Mutations in a nanobody designed against a Corynebacterium Nudix hydrolase domain-containing protein

The target is a Nudix hydrolase domain-containing protein from Corynebacterium, or possibly one domain of it.

Target sequence: MSENPTSPSSTADISEIVAIVLRDTHGRVLVIRATSTPEFVLPFGSIDTTIDPARAAQLIAHEAVRAVIDMSKLRRLATYVSSAANGAPETIHAHVYVYEEEISVAHPDKEIAELAWVDPAAPDVEIAPLLKERVFPAL

Starting nanobody, numbered sequentially along the chain: QVQLVESGGGLVQAGGSLRLSCAASGSIWSIIKMGWYRQAPGKQRELVAAIINPRRLKYADSVKGRFTLSRDNAKNTVYLQMNSLKPEDTAVYYCNVQTYSEYWGQGTQVTVSS

Predicted complex (target, then binder):
């Protein structure tokens, strides 16, 4: 008996997220995954209408990996529409920011099962559609 | 990690009301969807109601007009107000939270007697 009752949706559910690109001194991008999810994603969180997206990116960096970032070095890359990671059915609207300074230390939040530093030109782990099709090509 | 605390289930006569609550705590900064699913004996688990961030509400057709999902952002809590309950609403109701992964509550029994 299937335990995944899906009502086929003729309209995509849309999730608004903010995501942040953090790089090391070798130009590798920090990506993360939760337990039981094979695809790696950028550190992300939801948009609350009371929070400016750039401020949200700063918060996400701190909450996800304890990175303290300087807001003056954040650059808005773009807003992308993409499929969600790990086979989730939602369409995501991702407001992506790039931090223009290298970081050397990342301390994953308890929700994060694995961190990886990946070369955006030759990623050696399974990456989400947003990264593969939008973000990494634009870096 | 996200922890979920559910409450509010029980036994009620048809036509009555119950209010379920689910409080999320922990790494709440990553929550993109919160809501309720239910599973009746011998049936598949089905969506009842969800808030998809920032403010999109989704309801199953079978509960529209009778159930209302709301959120107290300060407490990271969603409430399911269930009015005009029918015996067909009898099920275990599960809080569901989506972040980087998916979290489920332990479930709370709702029983509607005729």
């Amino acid at each position: 008996m299937s335990e995944n009752p899906t009502s086929p949706s003729s309209t995509a559910d849309i999730s608004e997220i903010v995501a942040i690109v953090l790089r090391d001194t070798h130009g590798r991008v920090l990506v993360i995954r939760a337990t039981s999810t094979p695809e790696f994603v950028l550190p992300f969180g939801s948009i609350d209408t009371t929070i400016d997206p750039a401020r949200a990116a700063q918060l996400i960096a701190h909450e996800a990996v304890r990175a303290v970032i300087d807001m003056s070095k954040l650059r808005r890359l773009a807003t992308y529409v993409s499929s969600a990671a790990n086979g989730a059915p939602e369409t995501i609207h991702a407001h992506v920011y790039v931090y223009e300074e290298e970081i050397s230390v990342a301390h994953p939040d308890k929700e994060i099962a694995e961190l990886a530093w990946v070369d955006p030109a030759a990623p050696d782990v399974e990456i989400a559609p947003l990264l593969k099709e939008r973000v990494f090509p634009a870096l | 990690q996200v922890q979920l605390v559910e409450s509010g289930g029980g036994l009620v006569q048809a036509g009555g009301s119950l209010r379920l609550s689910c409080a999320a705590s922990g790494s709440i900064w990553s929550i993109i969807k919160m809501g309720w699913y239910r599973q009746a004996p011998g049936k598949q688990r089905e969506l009842v109601a969800a808030i998809i961030n920032p403010r999109r509400l989704k309801y199953a057709d079978s509960v529209k007009g009778r159930f209302t999902l709301s959120r107290d952002n300060a407490k990271n809590t969603v409430y399911l107000q269930m009015n005009s309950l029918k015996p067909e609403d009898t099920a275990v109701y599960y809080c569901n939270v989506q972040t980087y992964s998916e979290y489920w509550g332990q479930g709370t029994q709702v029983t509607v007697s005729s």

All structures and effects on binding described here are computed predictions, not laboratory measurements.

1. The first step changes the binder's Ser27 to Tyr, in CDR1, and the variant is predicted to bind worse. Serine donates a hydrogen bond to Asp109, in a target loop, whereas with tyrosine the nanobody cannot be placed reliably on the target. A bulky ring may be a poor substitute for a short polar contact. The starting design remains the template, meaning the best design so far, on which each step builds.

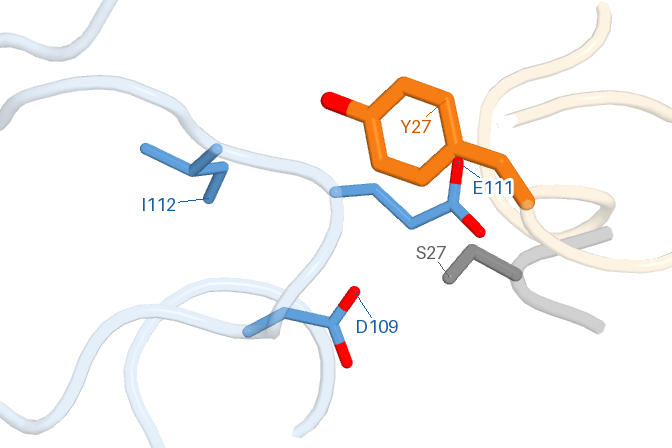
Ser27 to Tyr near target Asp109, Glu111 and Ile112, with the old side chain in gray, the new one in orange and target residues in blue. Each close-up shows one of several predicted models, with close polar atoms joined by dashes; the description keeps to bonds found in a majority of the models.

2. With Gln98 to Arg, in CDR3, predicted affinity increases. Glutamine has no consistent partner, but arginine forms a salt bridge with Glu90 in a target loop. Its length and positive charge probably let an idle position reach this acidic group. Arg98 enters the template.

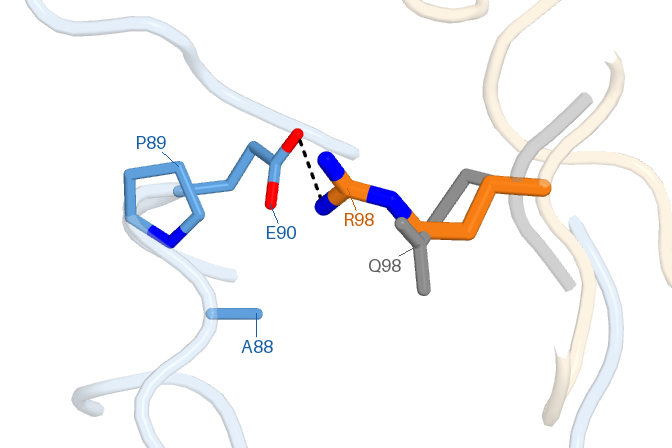
Gln98 to Arg beside target Ala88, Pro89 and Glu90.

3. Ile28 to Thr in CDR1 and Ser101 to Thr in CDR3 together give a design that is predicted to bind more tightly. Neither residue at position 28 holds a steady contact. Ser101 only grazes target Ala34 and Glu111, while threonine, with its extra methyl group, rests against Ala34. Elsewhere, binder Ile32 meets target Phe44, binder Ile52 meets target Ser15, and binder Asn53 gains a backbone-to-backbone hydrogen bond with target Glu16, although binder Ile31 loses its backbone bond to target Ser46. Neither mutation can be credited alone, and both are carried forward.

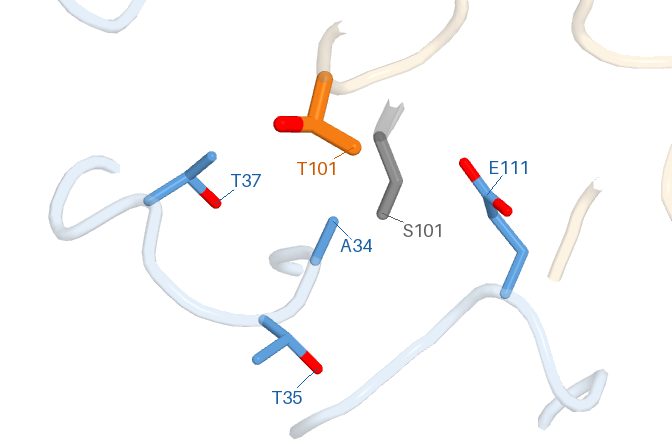
Ser101 to Thr with target Ala34, Thr35, Thr37 and Glu111.

4. Changing Asn53 to Asp, in CDR2, leaves predicted affinity about the same. Asparagine lies against target Ser46, hydrogen bonds to it, and pairs its backbone with that of target Glu16. Aspartate, similar in shape but negatively charged, retains only a marginal contact with Glu16. The contacts do not explain why these losses cost so little. The template keeps Asn53.

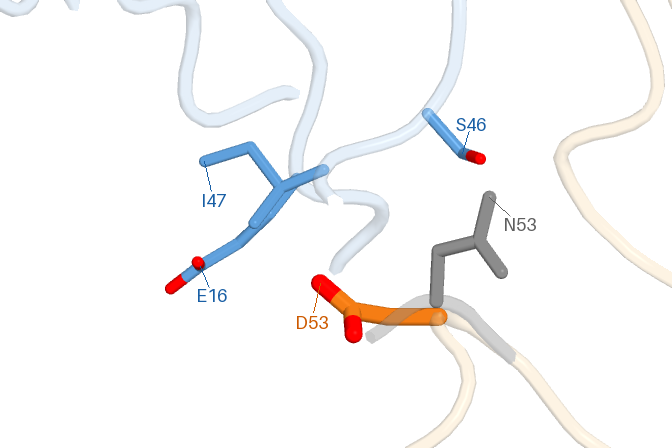
Asn53 to Asp near target Glu16, Ser46 and Ile47.

5. This step combines Ile32 to Phe in CDR1 with Tyr103 to His in CDR3, and the predicted effect is strongly negative. The binder's Ile32 sits against target Phe44 and Ser46, whereas phenylalanine trades Phe44 for Ser15. Tyr103 hydrogen bonds to target Glu111, which the shorter histidine scarcely reaches. CDR1 gains hydrogen bonds to target Asp109 and Ser46, but CDR2 loses its packing with target Asp13 and Ser15 and its backbone pairing with Glu16. Either mutation could be responsible, and neither is kept.

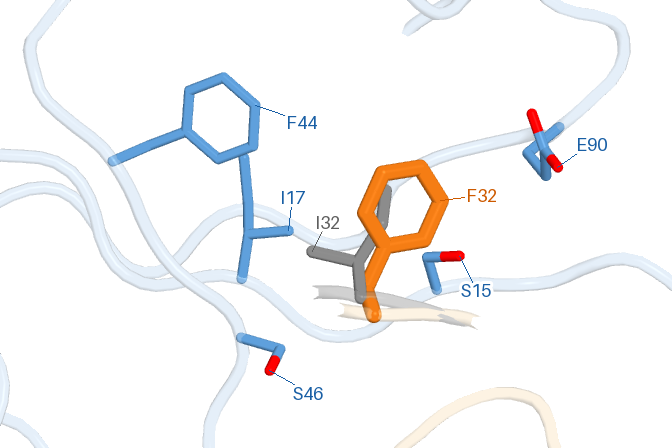
Ile32 to Phe among target Ser15, Ile17, Phe44, Ser46 and Glu90.

6. Pro54 to Tyr, in CDR2, is predicted to bind about as well as the template. Proline touches target Glu16 and Thr49, while the larger ring lies along target Ser46, Ile47 and Asp48. The binder's Arg55 takes over the Thr49 contact, but its Lys33 loses a salt bridge with target Glu90, and the contacts of Asn53 with target Glu16 rearrange. Gains and losses appear to cancel, and Pro54 stays.

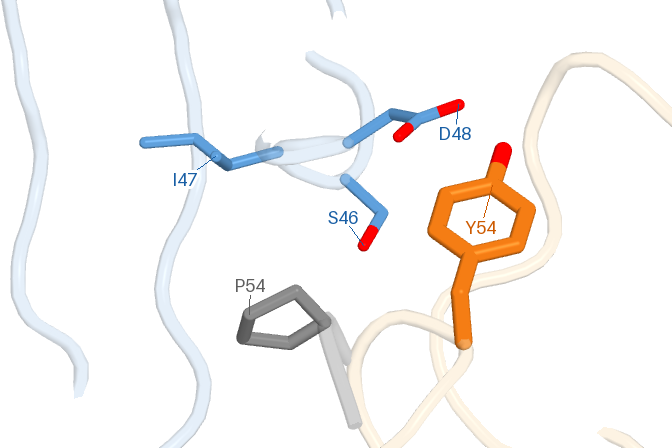
Pro54 to Tyr beside target Ser46, Ile47 and Asp48, with the old binder laid onto the new pose.

7. For Tyr100 to Met, in CDR3, the predicted effect is roughly neutral. Tyrosine nestles among target Ile32, Val41, Phe44 and Glu111 and hydrogen bonds to the Phe44 backbone. Methionine gives up that bond and Val41, but keeps the other packing and adds target Arg33 and Ala34. The binder's Trp29 also gains contacts with target Asp109, Glu111 and Ile112. A flexible, nonpolar side chain may adapt well enough to this largely hydrophobic pocket to offset the lost bond. The template is unchanged.

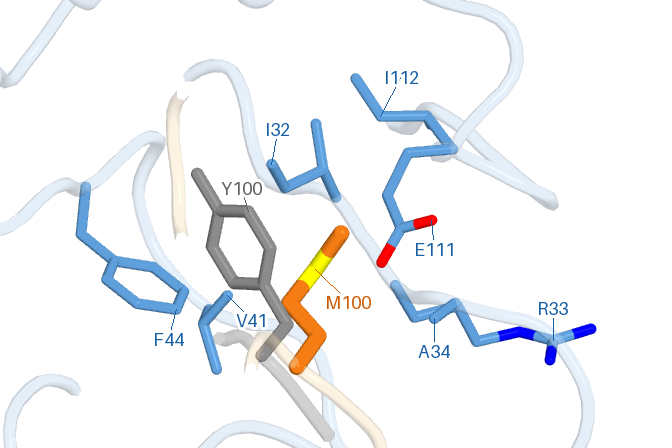
Tyr100 to Met among target Ile32, Arg33, Ala34, Val41, Phe44, Glu111 and Ile112.

8. The variant carrying Ile31 to Ser, in CDR1, is expected to be a weaker binder. Both residues merely brush target Ser46, and the losses occur farther along the loop: binder Ser27 lets go of target Asp109 and Glu111, and binder Trp29 leaves Asp109. Isoleucine may therefore support the shape of CDR1 and so position its neighbours. It is retained.

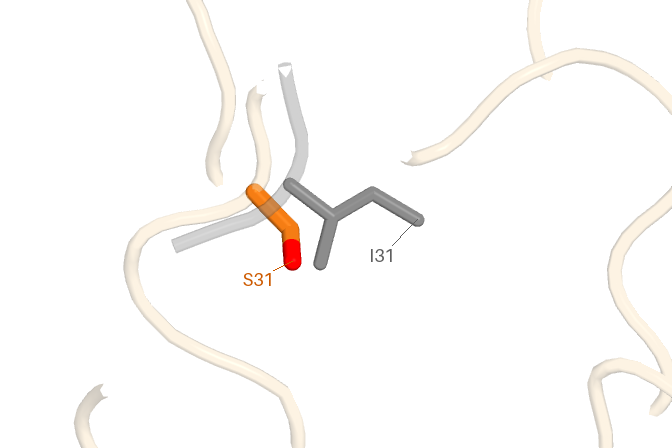
Ile31 to Ser, with no target residue close enough to be drawn.

9. When Tyr100 to Ala and Tyr103 to Asn are made together in CDR3, predicted affinity decreases sharply. No dependable binding geometry emerges. Alanine is presumably too small to fill the pocket at target Ile32, Val41 and Phe44, and asparagine may be too short to replace the Tyr103 bond to target Glu111. Their separate contributions are unknown, and both tyrosines stay.

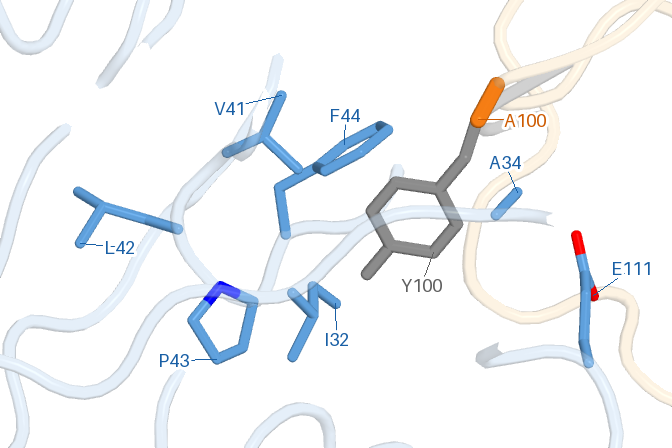
Tyr100 to Ala with target Ile32, Ala34, Val41, Phe44 and Glu111.

10. Tyr100 to Phe, made alone, is predicted to bind much worse. The ring keeps its packing with target Ile32, Val41, Phe44 and Glu111 and adds Ala34, but has no hydroxyl to bond with the Phe44 backbone. Since methionine also lacks that bond and is tolerated, the contacts do not fully explain the drop. Possibly a rigid ring suits this pocket only when its hydroxyl anchors it. The mutation is discarded.

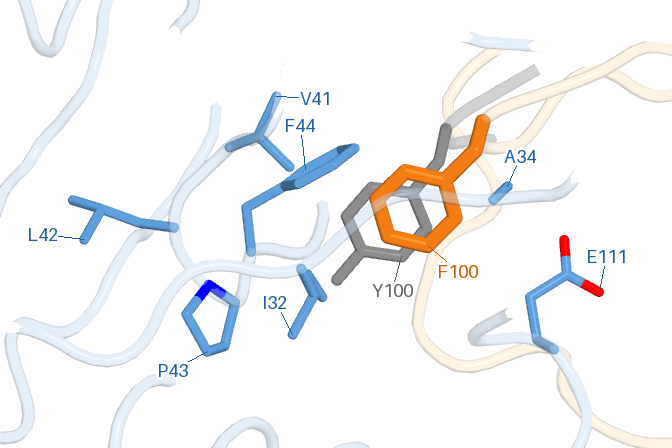
Tyr100 to Phe among target Ile32, Ala34, Val41, Phe44 and Glu111.

11. With Tyr103 to Phe, the nanobody is predicted to bind more weakly. Removing the hydroxyl removes the hydrogen bond to target Glu111, which the ring now hardly touches. New contacts, from binder Ile32 to target Ile17 and from binder Arg55 to target Thr49, come with the loss of binder Ile52 packing against target Asp13. The result suggests that a hydrogen bond donor matters at position 103, and tyrosine remains.

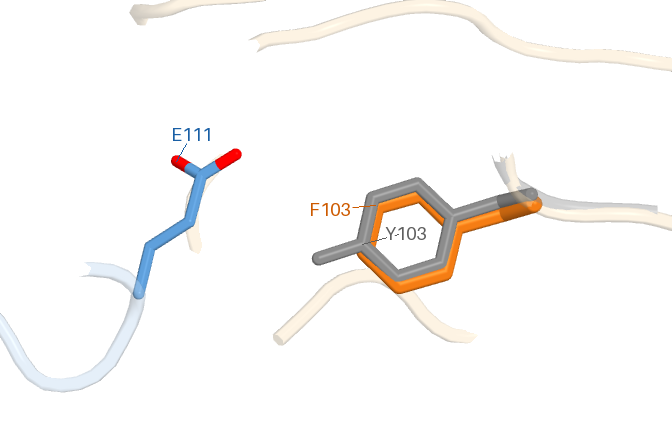
Tyr103 to Phe beside target Glu111.

12. The predicted effect of Ser27 to Thr, in CDR1, is negative. Threonine still lies against target Glu111 but, despite having a hydroxyl, loses the bond to target Asp109. In CDR2, Asn53 exchanges its hydrogen bond to target Ser46 for one to the Glu16 backbone. Taken with the tyrosine of step 1, this suggests that the site has little tolerance for anything larger than serine. The template keeps Ser27.

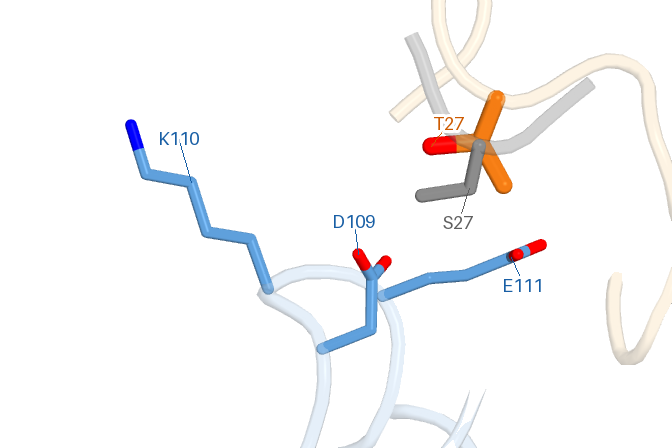
Ser27 to Thr near target Asp109, Lys110 and Glu111.

13. Tyr103 to Leu gives a design expected to be a weaker binder. Leucine cannot hydrogen bond to target Glu111 and finds no lasting contact of its own, while binder Asn53 loses its hydrogen bonds to target Glu16 and Ser46. As with phenylalanine, a nonpolar side chain seems to offer little to the carboxylate. The mutation is not carried forward.

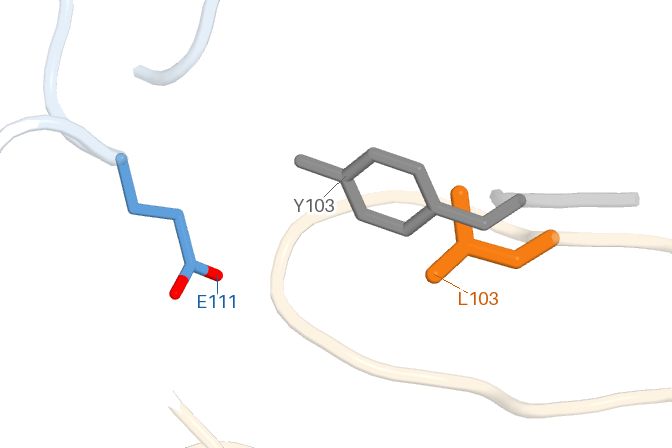
Tyr103 to Leu beside target Glu111.

14. On changing Tyr100 to Asn, predicted affinity decreases greatly. The tyrosine's packing and its bond to the target Phe44 backbone give way to a complex whose arrangement is uncertain. Asparagine can form hydrogen bonds, but is probably too short and polar for a pocket lined by target Ile32, Val41 and Phe44. Tyr100 stays.

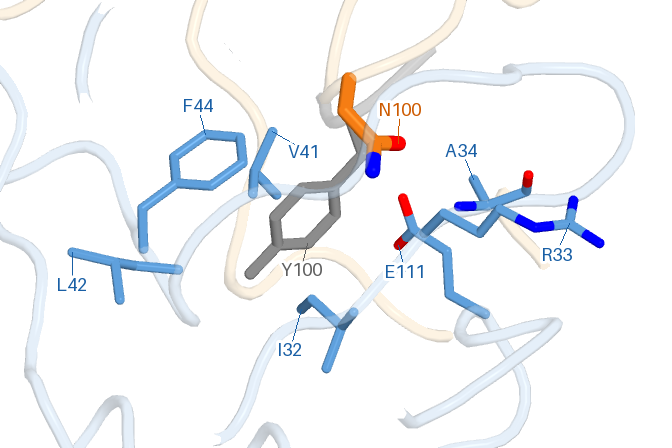
Tyr100 to Asn with target Ile32, Ala34, Val41, Phe44 and Glu111.

15. The nanobody with Trp29 to Arg, in CDR1, is predicted to bind better. Tryptophan rests against target Glu63 and Ala64, in a helix, and against Asp109. Arginine lies along Leu59 and Glu63 of that helix, and its backbone hydrogen bonds to Glu63 and to the backbone of target Ser46. Binder Ser27 shifts its packing from target Glu111 to Glu63, and framework Gln1 reaches target Asp109 and Lys110, while binder Pro54 leaves target Thr49. The slimmer side chain may let CDR1 settle more closely. Its charge could also suit this acidic surface, although no salt bridge appears. Arg29 joins the template.

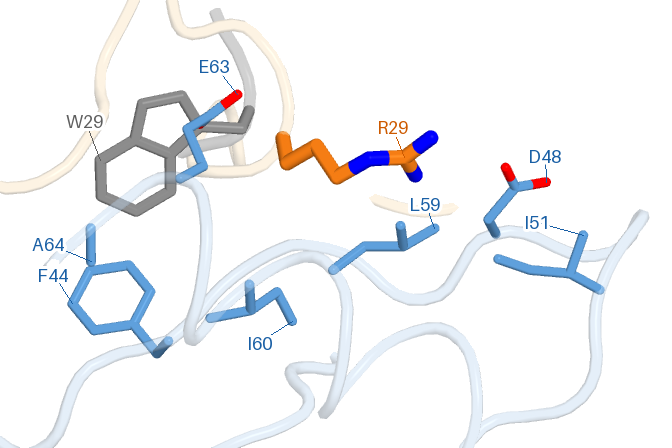
Trp29 to Arg near target Phe44, Asp48, Leu59, Ile60, Glu63 and Ala64.

16. Tyr100 to Lys is predicted to bind far more weakly. In the new template, tyrosine also touches target Pro43, whereas lysine yields no trustworthy placement of the nanobody. Lysine is long and flexible like methionine, so the likely difficulty is burying its charged tip among nonpolar residues, even with target Glu111 nearby. The mutation is dropped.

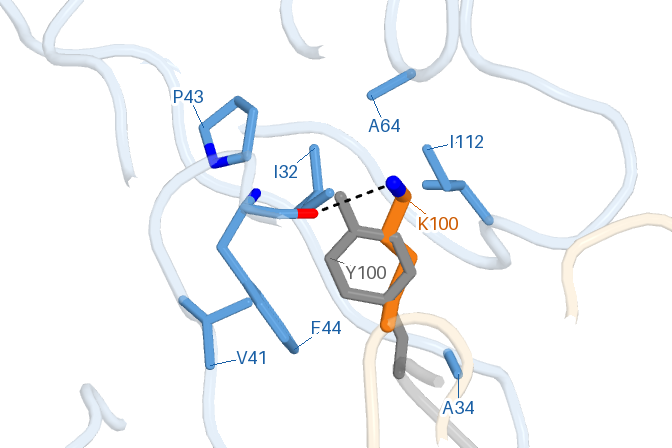
Tyr100 to Lys with target Ile32, Ala34, Val41, Pro43 and Phe44.

17. For Ile31 to Tyr, in CDR1, the predicted effect is heavily negative. Ile31 now hydrogen bonds through its backbone to target Ser46, a residue that tyrosine only skims. Binder Gln1 loses target Asp109 and Lys110, and binder Ser27 loses target Glu63, despite new contacts with target Ser15, Ala88 and Glu90. Both a smaller and a larger residue at position 31 thus disturb nearby contacts, consistent with a role in shaping the loop. Ile31 remains.

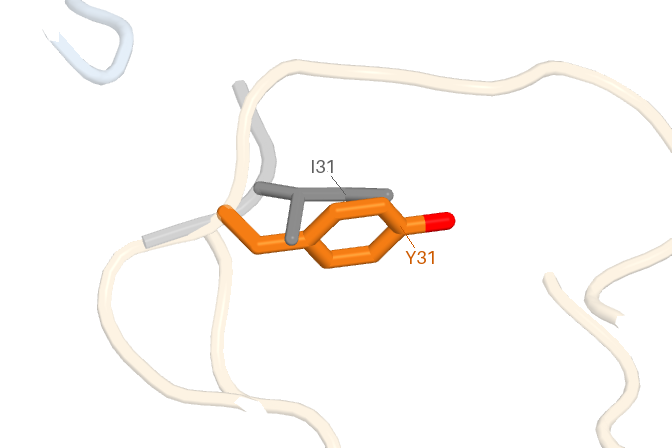
Ile31 to Tyr, with no target residue near enough to be shown.

18. Asn53 to Asp and Pro54 to Tyr, combined in CDR2, are predicted to make the nanobody bind worse. Asp53 leaves target Ser46 and the backbone pairing with Glu16, instead packing against Ser15 and Glu16 and bonding to Ser15 and the Glu16 backbone. Tyr54 moves from target Glu16 to Ser46, Ile47 and Asp48. Binder Arg55 gains a salt bridge with target Glu16 and binder Arg56 bonds to the target Ile14 backbone, but binder Ile52 loses target Asp13 and Glu90. Each mutation was about neutral on the earlier template, so either their combination or the Arg29 background may account for the decline. Neither is kept.

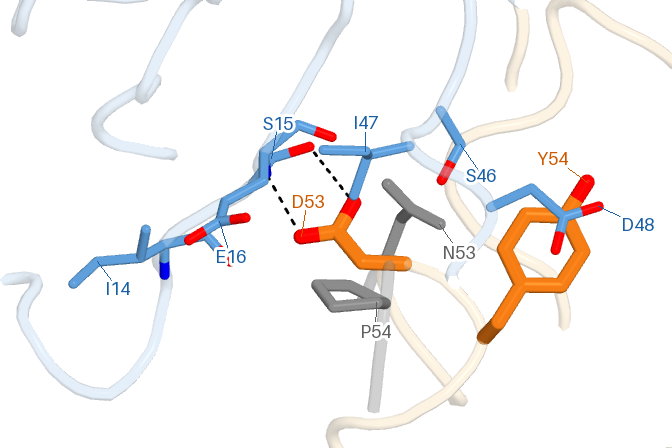
Asn53 to Asp and Pro54 to Tyr with target Ile14, Ser15, Glu16, Ser46, Ile47 and Asp48.

The best design overall is the template from step 15, carrying Ile28 to Thr, Trp29 to Arg, Gln98 to Arg and Ser101 to Thr. It is predicted to bind far better than the starting nanobody, and its interface is modelled with confidence.

Final sequence: QVQLVESGGGLVQAGGSLRLSCAASGSTRSIIKMGWYRQAPGKQRELVAAIINPRRLKYADSVKGRFTLSRDNAKNTVYLQMNSLKPEDTAVYYCNVRTYTEYWGQGTQVTVSS

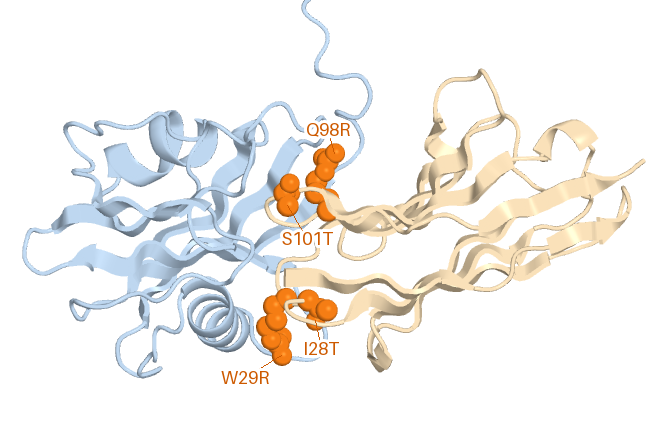
The whole final complex, with the target in pale blue, the binder in pale orange and the side chains that differ from the start as orange spheres.

Against this target, the predictions favor a binder that fills the pocket at target Ile32, Val41 and Phe44 and supplies hydrogen bond donors and positive charges to the acidic residues around it. Binder position 100 needs tyrosine or the flexible, nonpolar methionine. The binder's Ser27 and Tyr103 provide hydroxyls to target Asp109 and Glu111, and its Arg98 and Lys33 pair with target Glu90. Arginine is preferred to tryptophan at position 29, beside the target helix, and isoleucine at position 31 appears to support CDR1. Threonines at 28 and 101 are favored as a pair. CDR2 meets the target from Asp13 to Glu16 and tolerates the single mutations tried at 53 and 54. The predictions argue against phenylalanine, short polar residues or lysine at 100, larger residues at 27, nonpolar replacements at 103, serine or tyrosine at 31, and Asp53 together with Tyr54.